Designing a nanobody against ribosomal protein uL14c

A protein surface that mixes hydrocarbon side chains with positive charges poses a double problem: a binder must cover the nonpolar groups while leaving the charged ones access to water or a polar partner. Such a surface, formed largely by strands, was the site on large ribosomal subunit protein uL14c from Helicosporidium sp. subsp. Simulium jonesii.

Target sequence: MIQAQTILQVADNTGAKEIMCIRVLRGSSKKGARVGDIIVAVVKKTKKQTSVKKSEIVRAVIVRTRTTIHRANGMHLKFNENAAVLVTKELHPKGTRLFGPIPYECSEAGLNSIISLAPYII

Starting nanobody (VHH): EVQLVESGGGLVQPGGSLTLSCAASGFTSDIIVTAWYRQAPGKKRELVAFITDDGNIYYMDSVKGRFTISRDNAKNSVYLQMNSLRAEDTAVYYCAAILLYKEGLSWGQGTLVTVSS

None of these binders was made or assayed, and all structures and binding effects are predictions. Residues are numbered sequentially along each chain, without an antibody numbering scheme. Each candidate was built on the running best, initially the starting nanobody.

1. The predicted effect of changing aspartate 54 to glutamate, in the binder's CDR2 loop, was slightly stronger binding. Both acids lay against target Arg23 and formed a salt bridge with it, while binder Thr52 eased away from target Ile22. These contacts did not explain the small gain. The candidate became the running best.

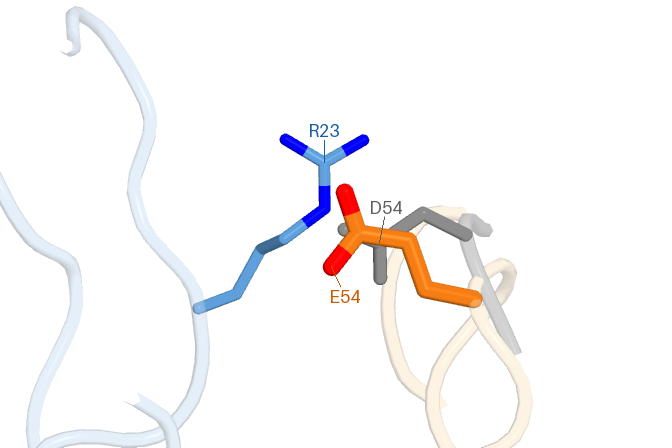
Aspartate 54 to glutamate beside target Arg23, with the old side chain gray, the new one orange and the target residue blue. These views use one predicted model apiece and draw its polar contacts as dashes; a bond that most other predictions lack is treated as absent in the text.

2. Changing threonine 52 to serine and glutamate 54 to aspartate in CDR2 was expected to leave affinity about the same. Asp54 kept the salt bridge to target Arg23 without resting against it, and residue 52 only grazed the target in either form. The running best was unchanged.

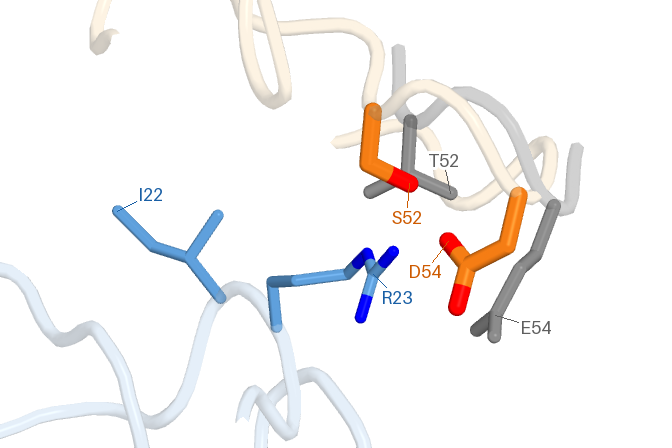
Threonine 52 to serine and glutamate 54 to aspartate, with target Ile22 and Arg23.

3. The predicted grip of the candidate with asparagine 56 to arginine in CDR2 and leucine 99 to histidine in CDR3 loosened slightly. Arg56 still met target Ala4. His99 gained a backbone hydrogen bond to target Arg59, but binder Lys102 lost its own, and some packing against target Arg23 and Val40 disappeared. Neither change was kept.

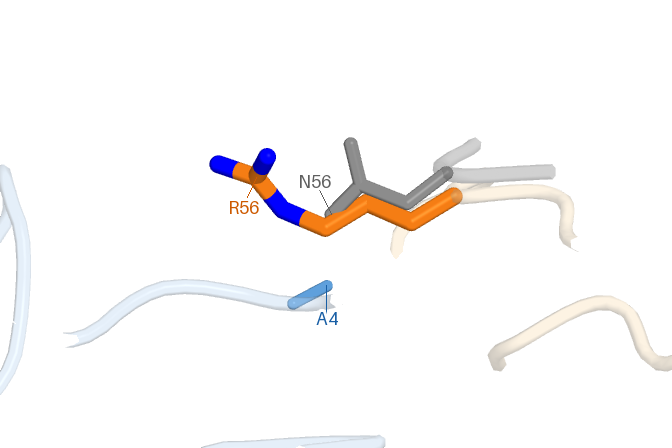
Asparagine 56 to arginine beside target Ala4.

4. With phenylalanine 50 to leucine in CDR2, the modelled binder held the target about as firmly. Leucine kept contact with target Ile22 and exchanged target Met20 for target Ile57. Elsewhere, hydrogen bonds to target Gln5 and Ser55 gave way and new packing appeared, perhaps in compensation. Phenylalanine stayed.

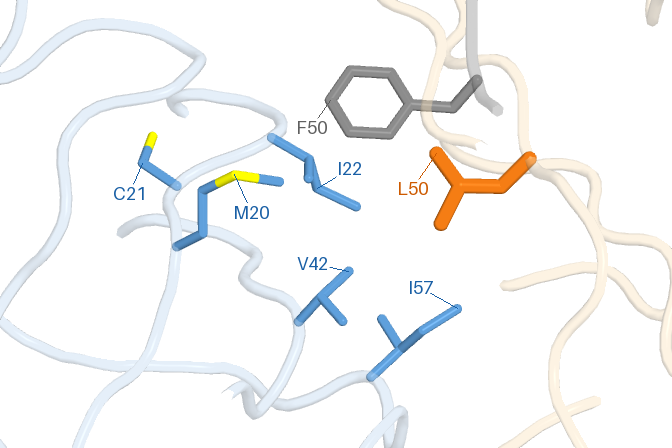
Phenylalanine 50 to leucine among target Met20, Ile22, Val42 and Ile57.

5. The predicted effect of changing aspartate 53 to tryptophan and tyrosine 58 to isoleucine, both in CDR2, was much weaker binding. Asp53 had formed a salt bridge with target Arg23, while Tyr58 had covered target Gln5 and Met20 and hydrogen-bonded to target Lys44. The candidate could not be placed reliably on the target, so its contacts were unknown. It was discarded.

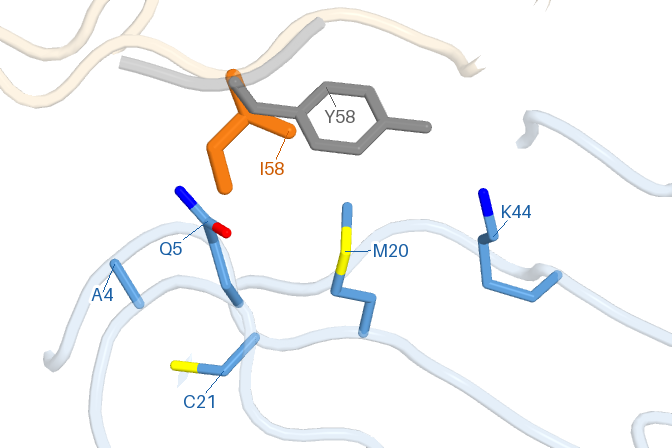
Tyrosine 58 to isoleucine near target Gln5, Met20 and Lys44.

6. Changing aspartate 53 to glutamine in the binder was expected to lower affinity. The salt bridge to target Arg23 became a hydrogen bond from a neutral amide, suggesting that the negative charge mattered beyond mere polarity. Aspartate was retained.

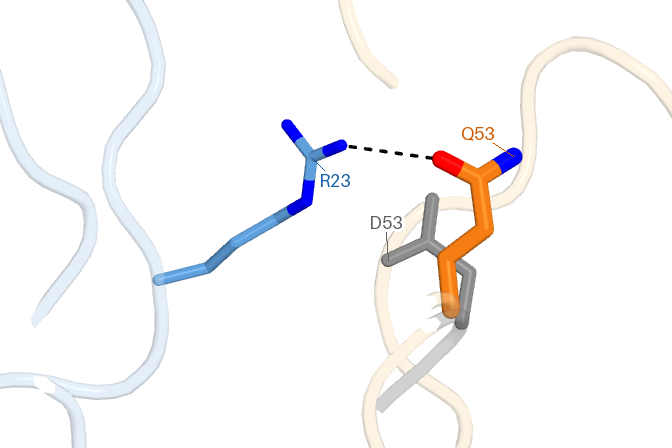
Aspartate 53 to glutamine beside target Arg23.

7. The computed grip of the tyrosine 58 to leucine candidate loosened greatly. Leucine still touched target Gln5 and Met20 but had no hydroxyl to offer target Lys44. CDR3 also lost contacts with target Val40, Ile57 and Lys89, so the penalty may have reflected a wider shift of the binder. Tyrosine stayed.

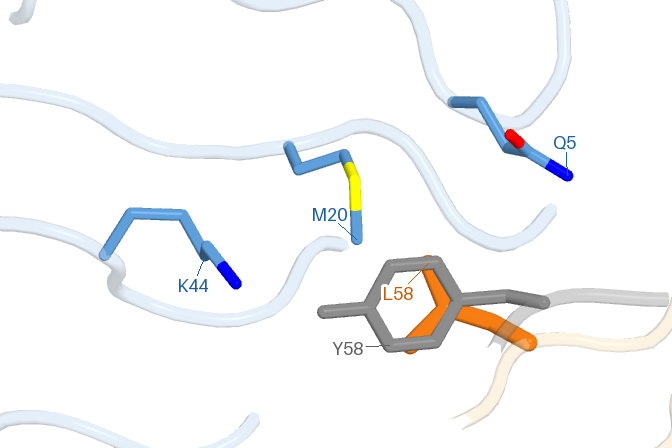
Tyrosine 58 to leucine with target Gln5, Met20 and Lys44.

8. With threonine 52 to serine alone, the binder was predicted to hold the target about as firmly. Threonine had only brushed target Ile22, and serine made no lasting contact, so the missing methyl group apparently contributed little. The change was not adopted.

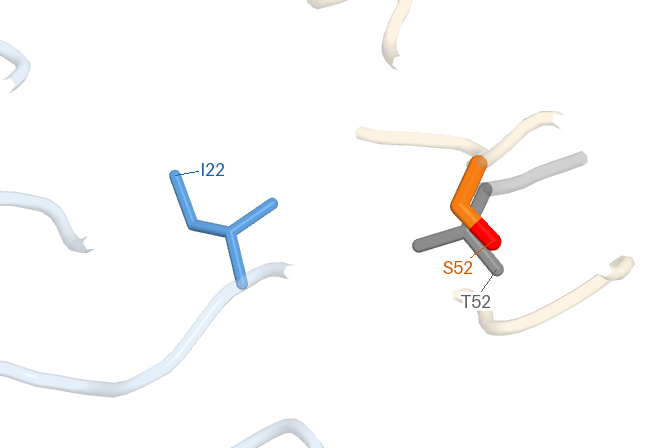
Threonine 52 to serine near target Ile22.

9. Changing glutamate 103 to glutamine in CDR3 probably made predicted binding weaker. Glutamine kept the hydrogen bond to the backbone of target Lys89, added contact with target Thr88 and removed a negative charge near target Glu90. Those local effects did not explain a loss, although packing elsewhere on target Gln5 and Val40 lapsed. Glutamate remained.

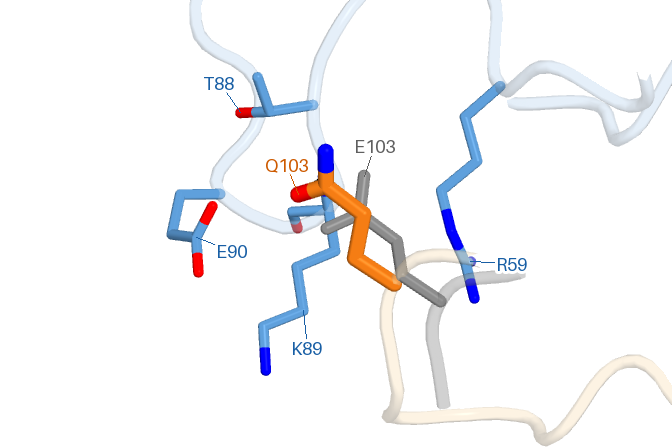
Glutamate 103 to glutamine among target Arg59, Thr88, Lys89 and Glu90.

10. Changing asparagine 56 to valine in the binder was expected to leave affinity essentially intact. Both side chains rested against target Ala4, a contact that seemed indifferent to the choice of amide or hydrocarbon. The running best stood.

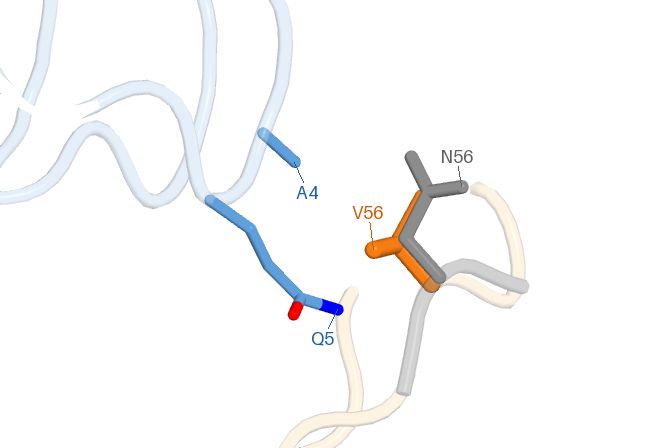
Asparagine 56 to valine beside target Ala4 and Gln5.

11. The modelled grip of the candidate with isoleucine 32 to leucine in CDR1 and isoleucine 98 to phenylalanine in CDR3 tightened. Residue 32 moved from target Arg23 to Leu25. Phe98 kept target Val40 and Ile57 and traded Ile22 for Arg59, whose flat, charged end can suit an aromatic ring. Binder Glu103 gained salt bridges to target Arg59 and Lys94, although CDR2 lost contacts with target Ala4 and Gln5. CDR3 may have seated better, but neither change was tried alone. Both entered the running best.

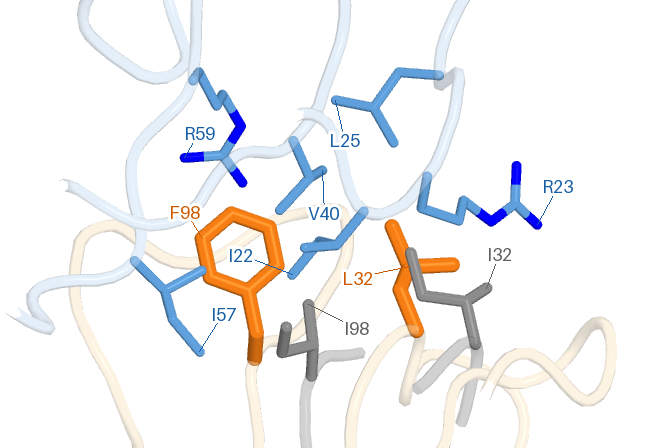
Isoleucine 32 to leucine and isoleucine 98 to phenylalanine, with target Ile22, Arg23, Leu25, Val40, Ile57 and Arg59.

12. With threonine 52 to tyrosine, the modelled binder held the target less firmly. Threonine now lay against target Arg23; tyrosine reached Ile22 as well, but binder Asp53 and Glu54 lost their salt bridges to Arg23. The large ring plausibly crowded the arginine away from its acidic partners. Threonine stayed.

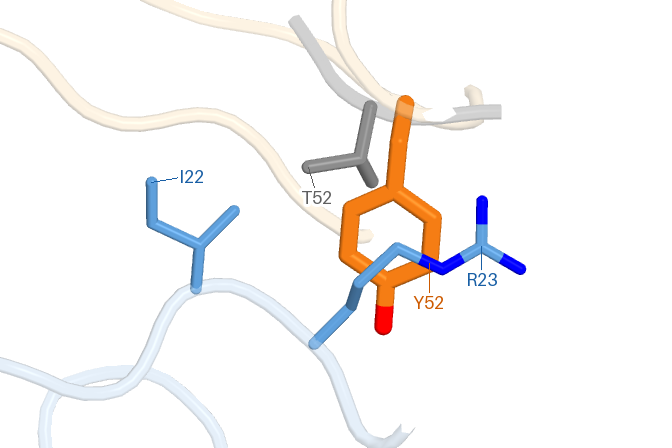
Threonine 52 to tyrosine beside target Ile22 and Arg23.

13. The predicted effect of changing phenylalanine 50 to tryptophan was slightly stronger binding. In this background phenylalanine met only target Ile22, whereas the broader indole spanned Met20, Ile22 and Val42. CDR2 also recovered contacts with target Ala4 and Gln5. Fuller coverage may have helped a little, though smaller side chains at this position showed no matching penalty. This became the running best.

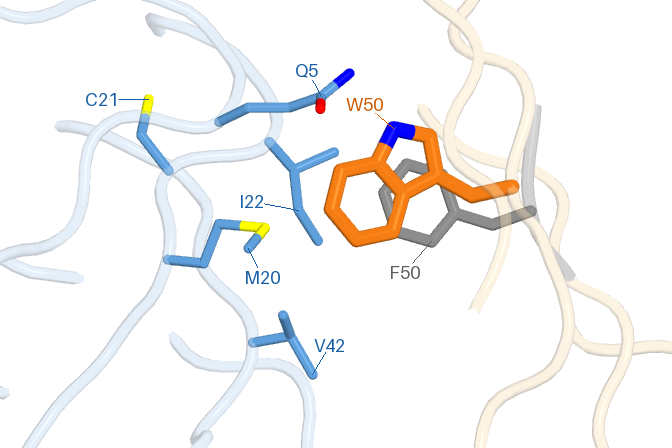
Phenylalanine 50 to tryptophan among target Gln5, Met20, Ile22 and Val42.

14. Changing tyrosine 101 to aspartate and lysine 102 to tryptophan in CDR3 was expected to leave affinity much as it was. Tyr101 had hardly engaged the target, while Asp101 made a backbone hydrogen bond to target Lys89. Residue 102 kept its backbone bond to target Arg59. Reliance on the main chain may explain this tolerance. Neither change was carried forward.

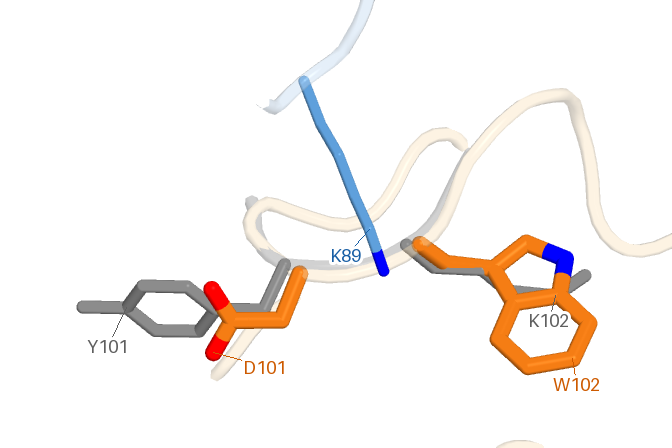
Tyrosine 101 to aspartate and lysine 102 to tryptophan, with target Lys89.

15. The predicted grip of the glutamate 54 to aspartate candidate neither tightened nor loosened appreciably. The shorter acid lost its salt bridge and only skimmed target Arg23. That bridge appeared dispensable, perhaps because binder Asp53 still paired with the arginine. Glutamate stayed.

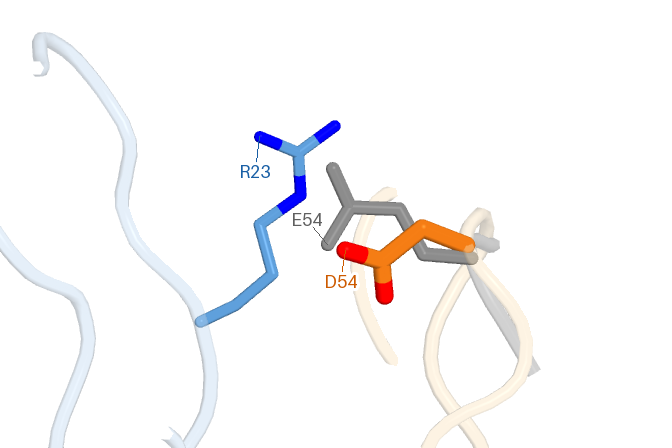
Glutamate 54 to aspartate beside target Arg23.

16. With aspartate 53 to tyrosine in CDR2 and leucine 105 to tryptophan in CDR3, the binder was predicted to hold the target far less firmly. Bulky rings replaced both an acid paired with target Arg23 and a leucine resting on target Ile57. No dependable model of the complex emerged, and the two effects could not be separated. Both changes were dropped.

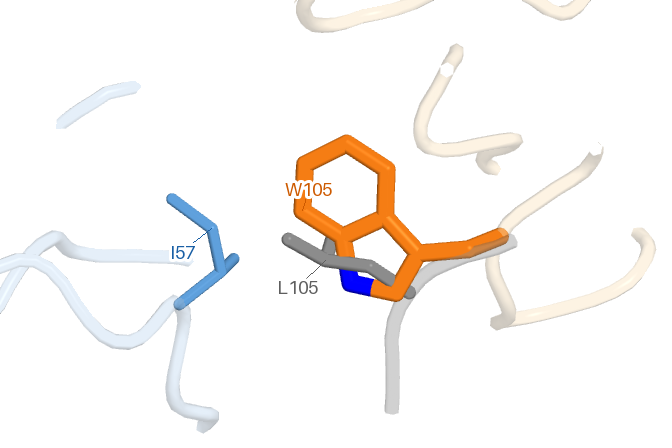
Leucine 105 to tryptophan near target Ile57.

17. The expected effect of changing tyrosine 58 to glycine was binding neither stronger nor weaker. Residue 58 gave up target Met20 and Lys44 and scarcely reached Gln5, but binder Leu47 gained a backbone hydrogen bond to target Ser55, and binder Leu100 met target Leu25. Glycine may have allowed an adjustment that leucine had not, although the backgrounds differed. Tyrosine was retained.

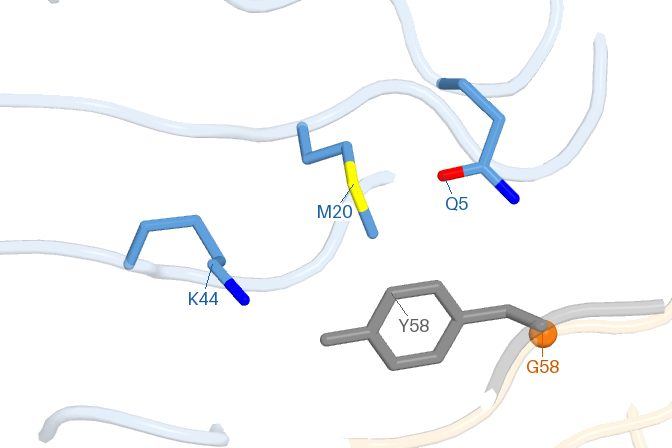
Tyrosine 58 to glycine with target Gln5, Met20 and Lys44.

18. Changing tryptophan 50 to isoleucine and tyrosine 101 to arginine in the binder was expected to leave affinity roughly intact. Ile50 kept target Ile22 but lost Met20 and Val42, and residue 101 stayed at the fringe. Binder Tyr58 gained contact with target Ile22, possibly offsetting the smaller side chain. The running best was unchanged.

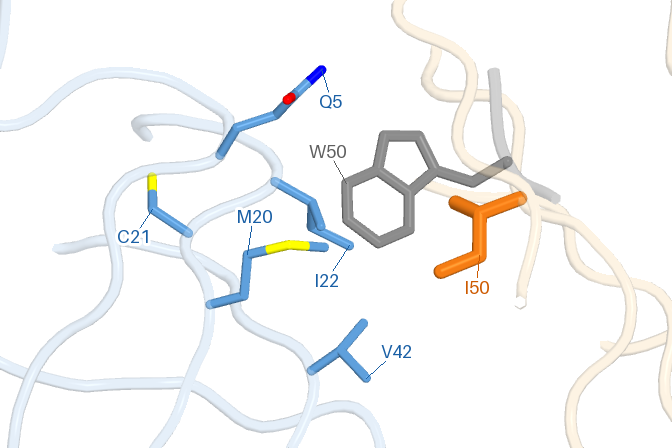
Tryptophan 50 to isoleucine among target Met20, Ile22 and Val42.

19. The computed grip of the leucine 32 to glutamate candidate loosened. Glutamate kept leucine's contact with target Arg23, added a salt bridge to it and reached target Leu25, so the contacts alone did not explain the loss. Stripping water from a charge beside a nonpolar residue may have cost more than the bridge returned. Leucine stayed.

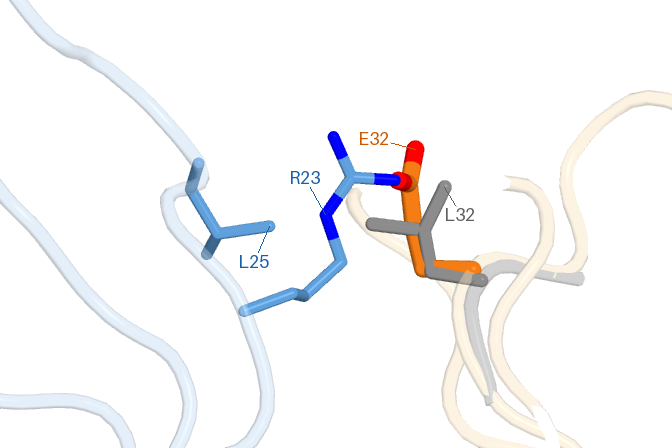
Leucine 32 to glutamate beside target Arg23 and Leu25.

The overall best was candidate 13, predicted to bind far better than the start. It carried isoleucine 32 to leucine, phenylalanine 50 to tryptophan, aspartate 54 to glutamate and isoleucine 98 to phenylalanine.

Final sequence: EVQLVESGGGLVQPGGSLTLSCAASGFTSDILVTAWYRQAPGKKRELVAWITDEGNIYYMDSVKGRFTISRDNAKNSVYLQMNSLRAEDTAVYYCAAFLLYKEGLSWGQGTLVTVSS

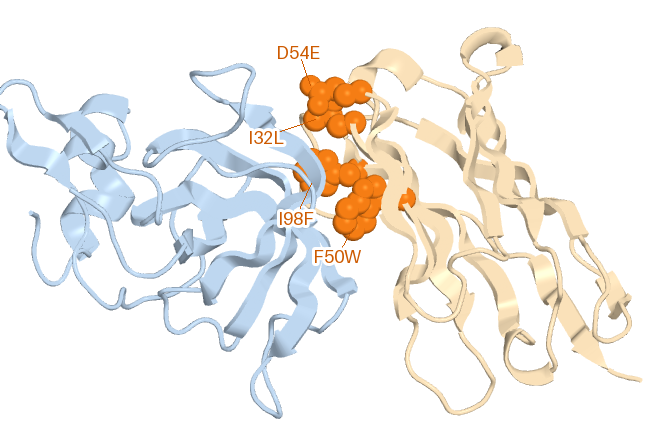
The whole final complex, with the target pale blue, the binder pale orange and side chains that differ from the start as orange spheres.

The predictions favored a nonpolar center flanked by well-placed acids. Binder Trp50 covered target Met20, Ile22 and Val42, though smaller hydrophobic residues served nearly as well. Binder Phe98, favored together with Leu32, covered target Val40, Ile57 and Arg59, and binder Val33, Leu47 and Leu105 completed the nonpolar face. Among the binder's acids, Asp53 opposite target Arg23 had the clearest support. Glu103, facing target Arg59 and Lys94, probably helped, while glutamate at 54 offered at most a small advantage over aspartate. The CDR3 backbone also held target Arg59.

The predictions disfavored neutralizing binder position 53, placing a bulky ring at 52 or adding an acid at 32. Tyrosine was a safe choice at 58, where leucine was costly even though glycine was tolerated in a later background. Positions 56, 101 and 102 appeared to offer the most freedom.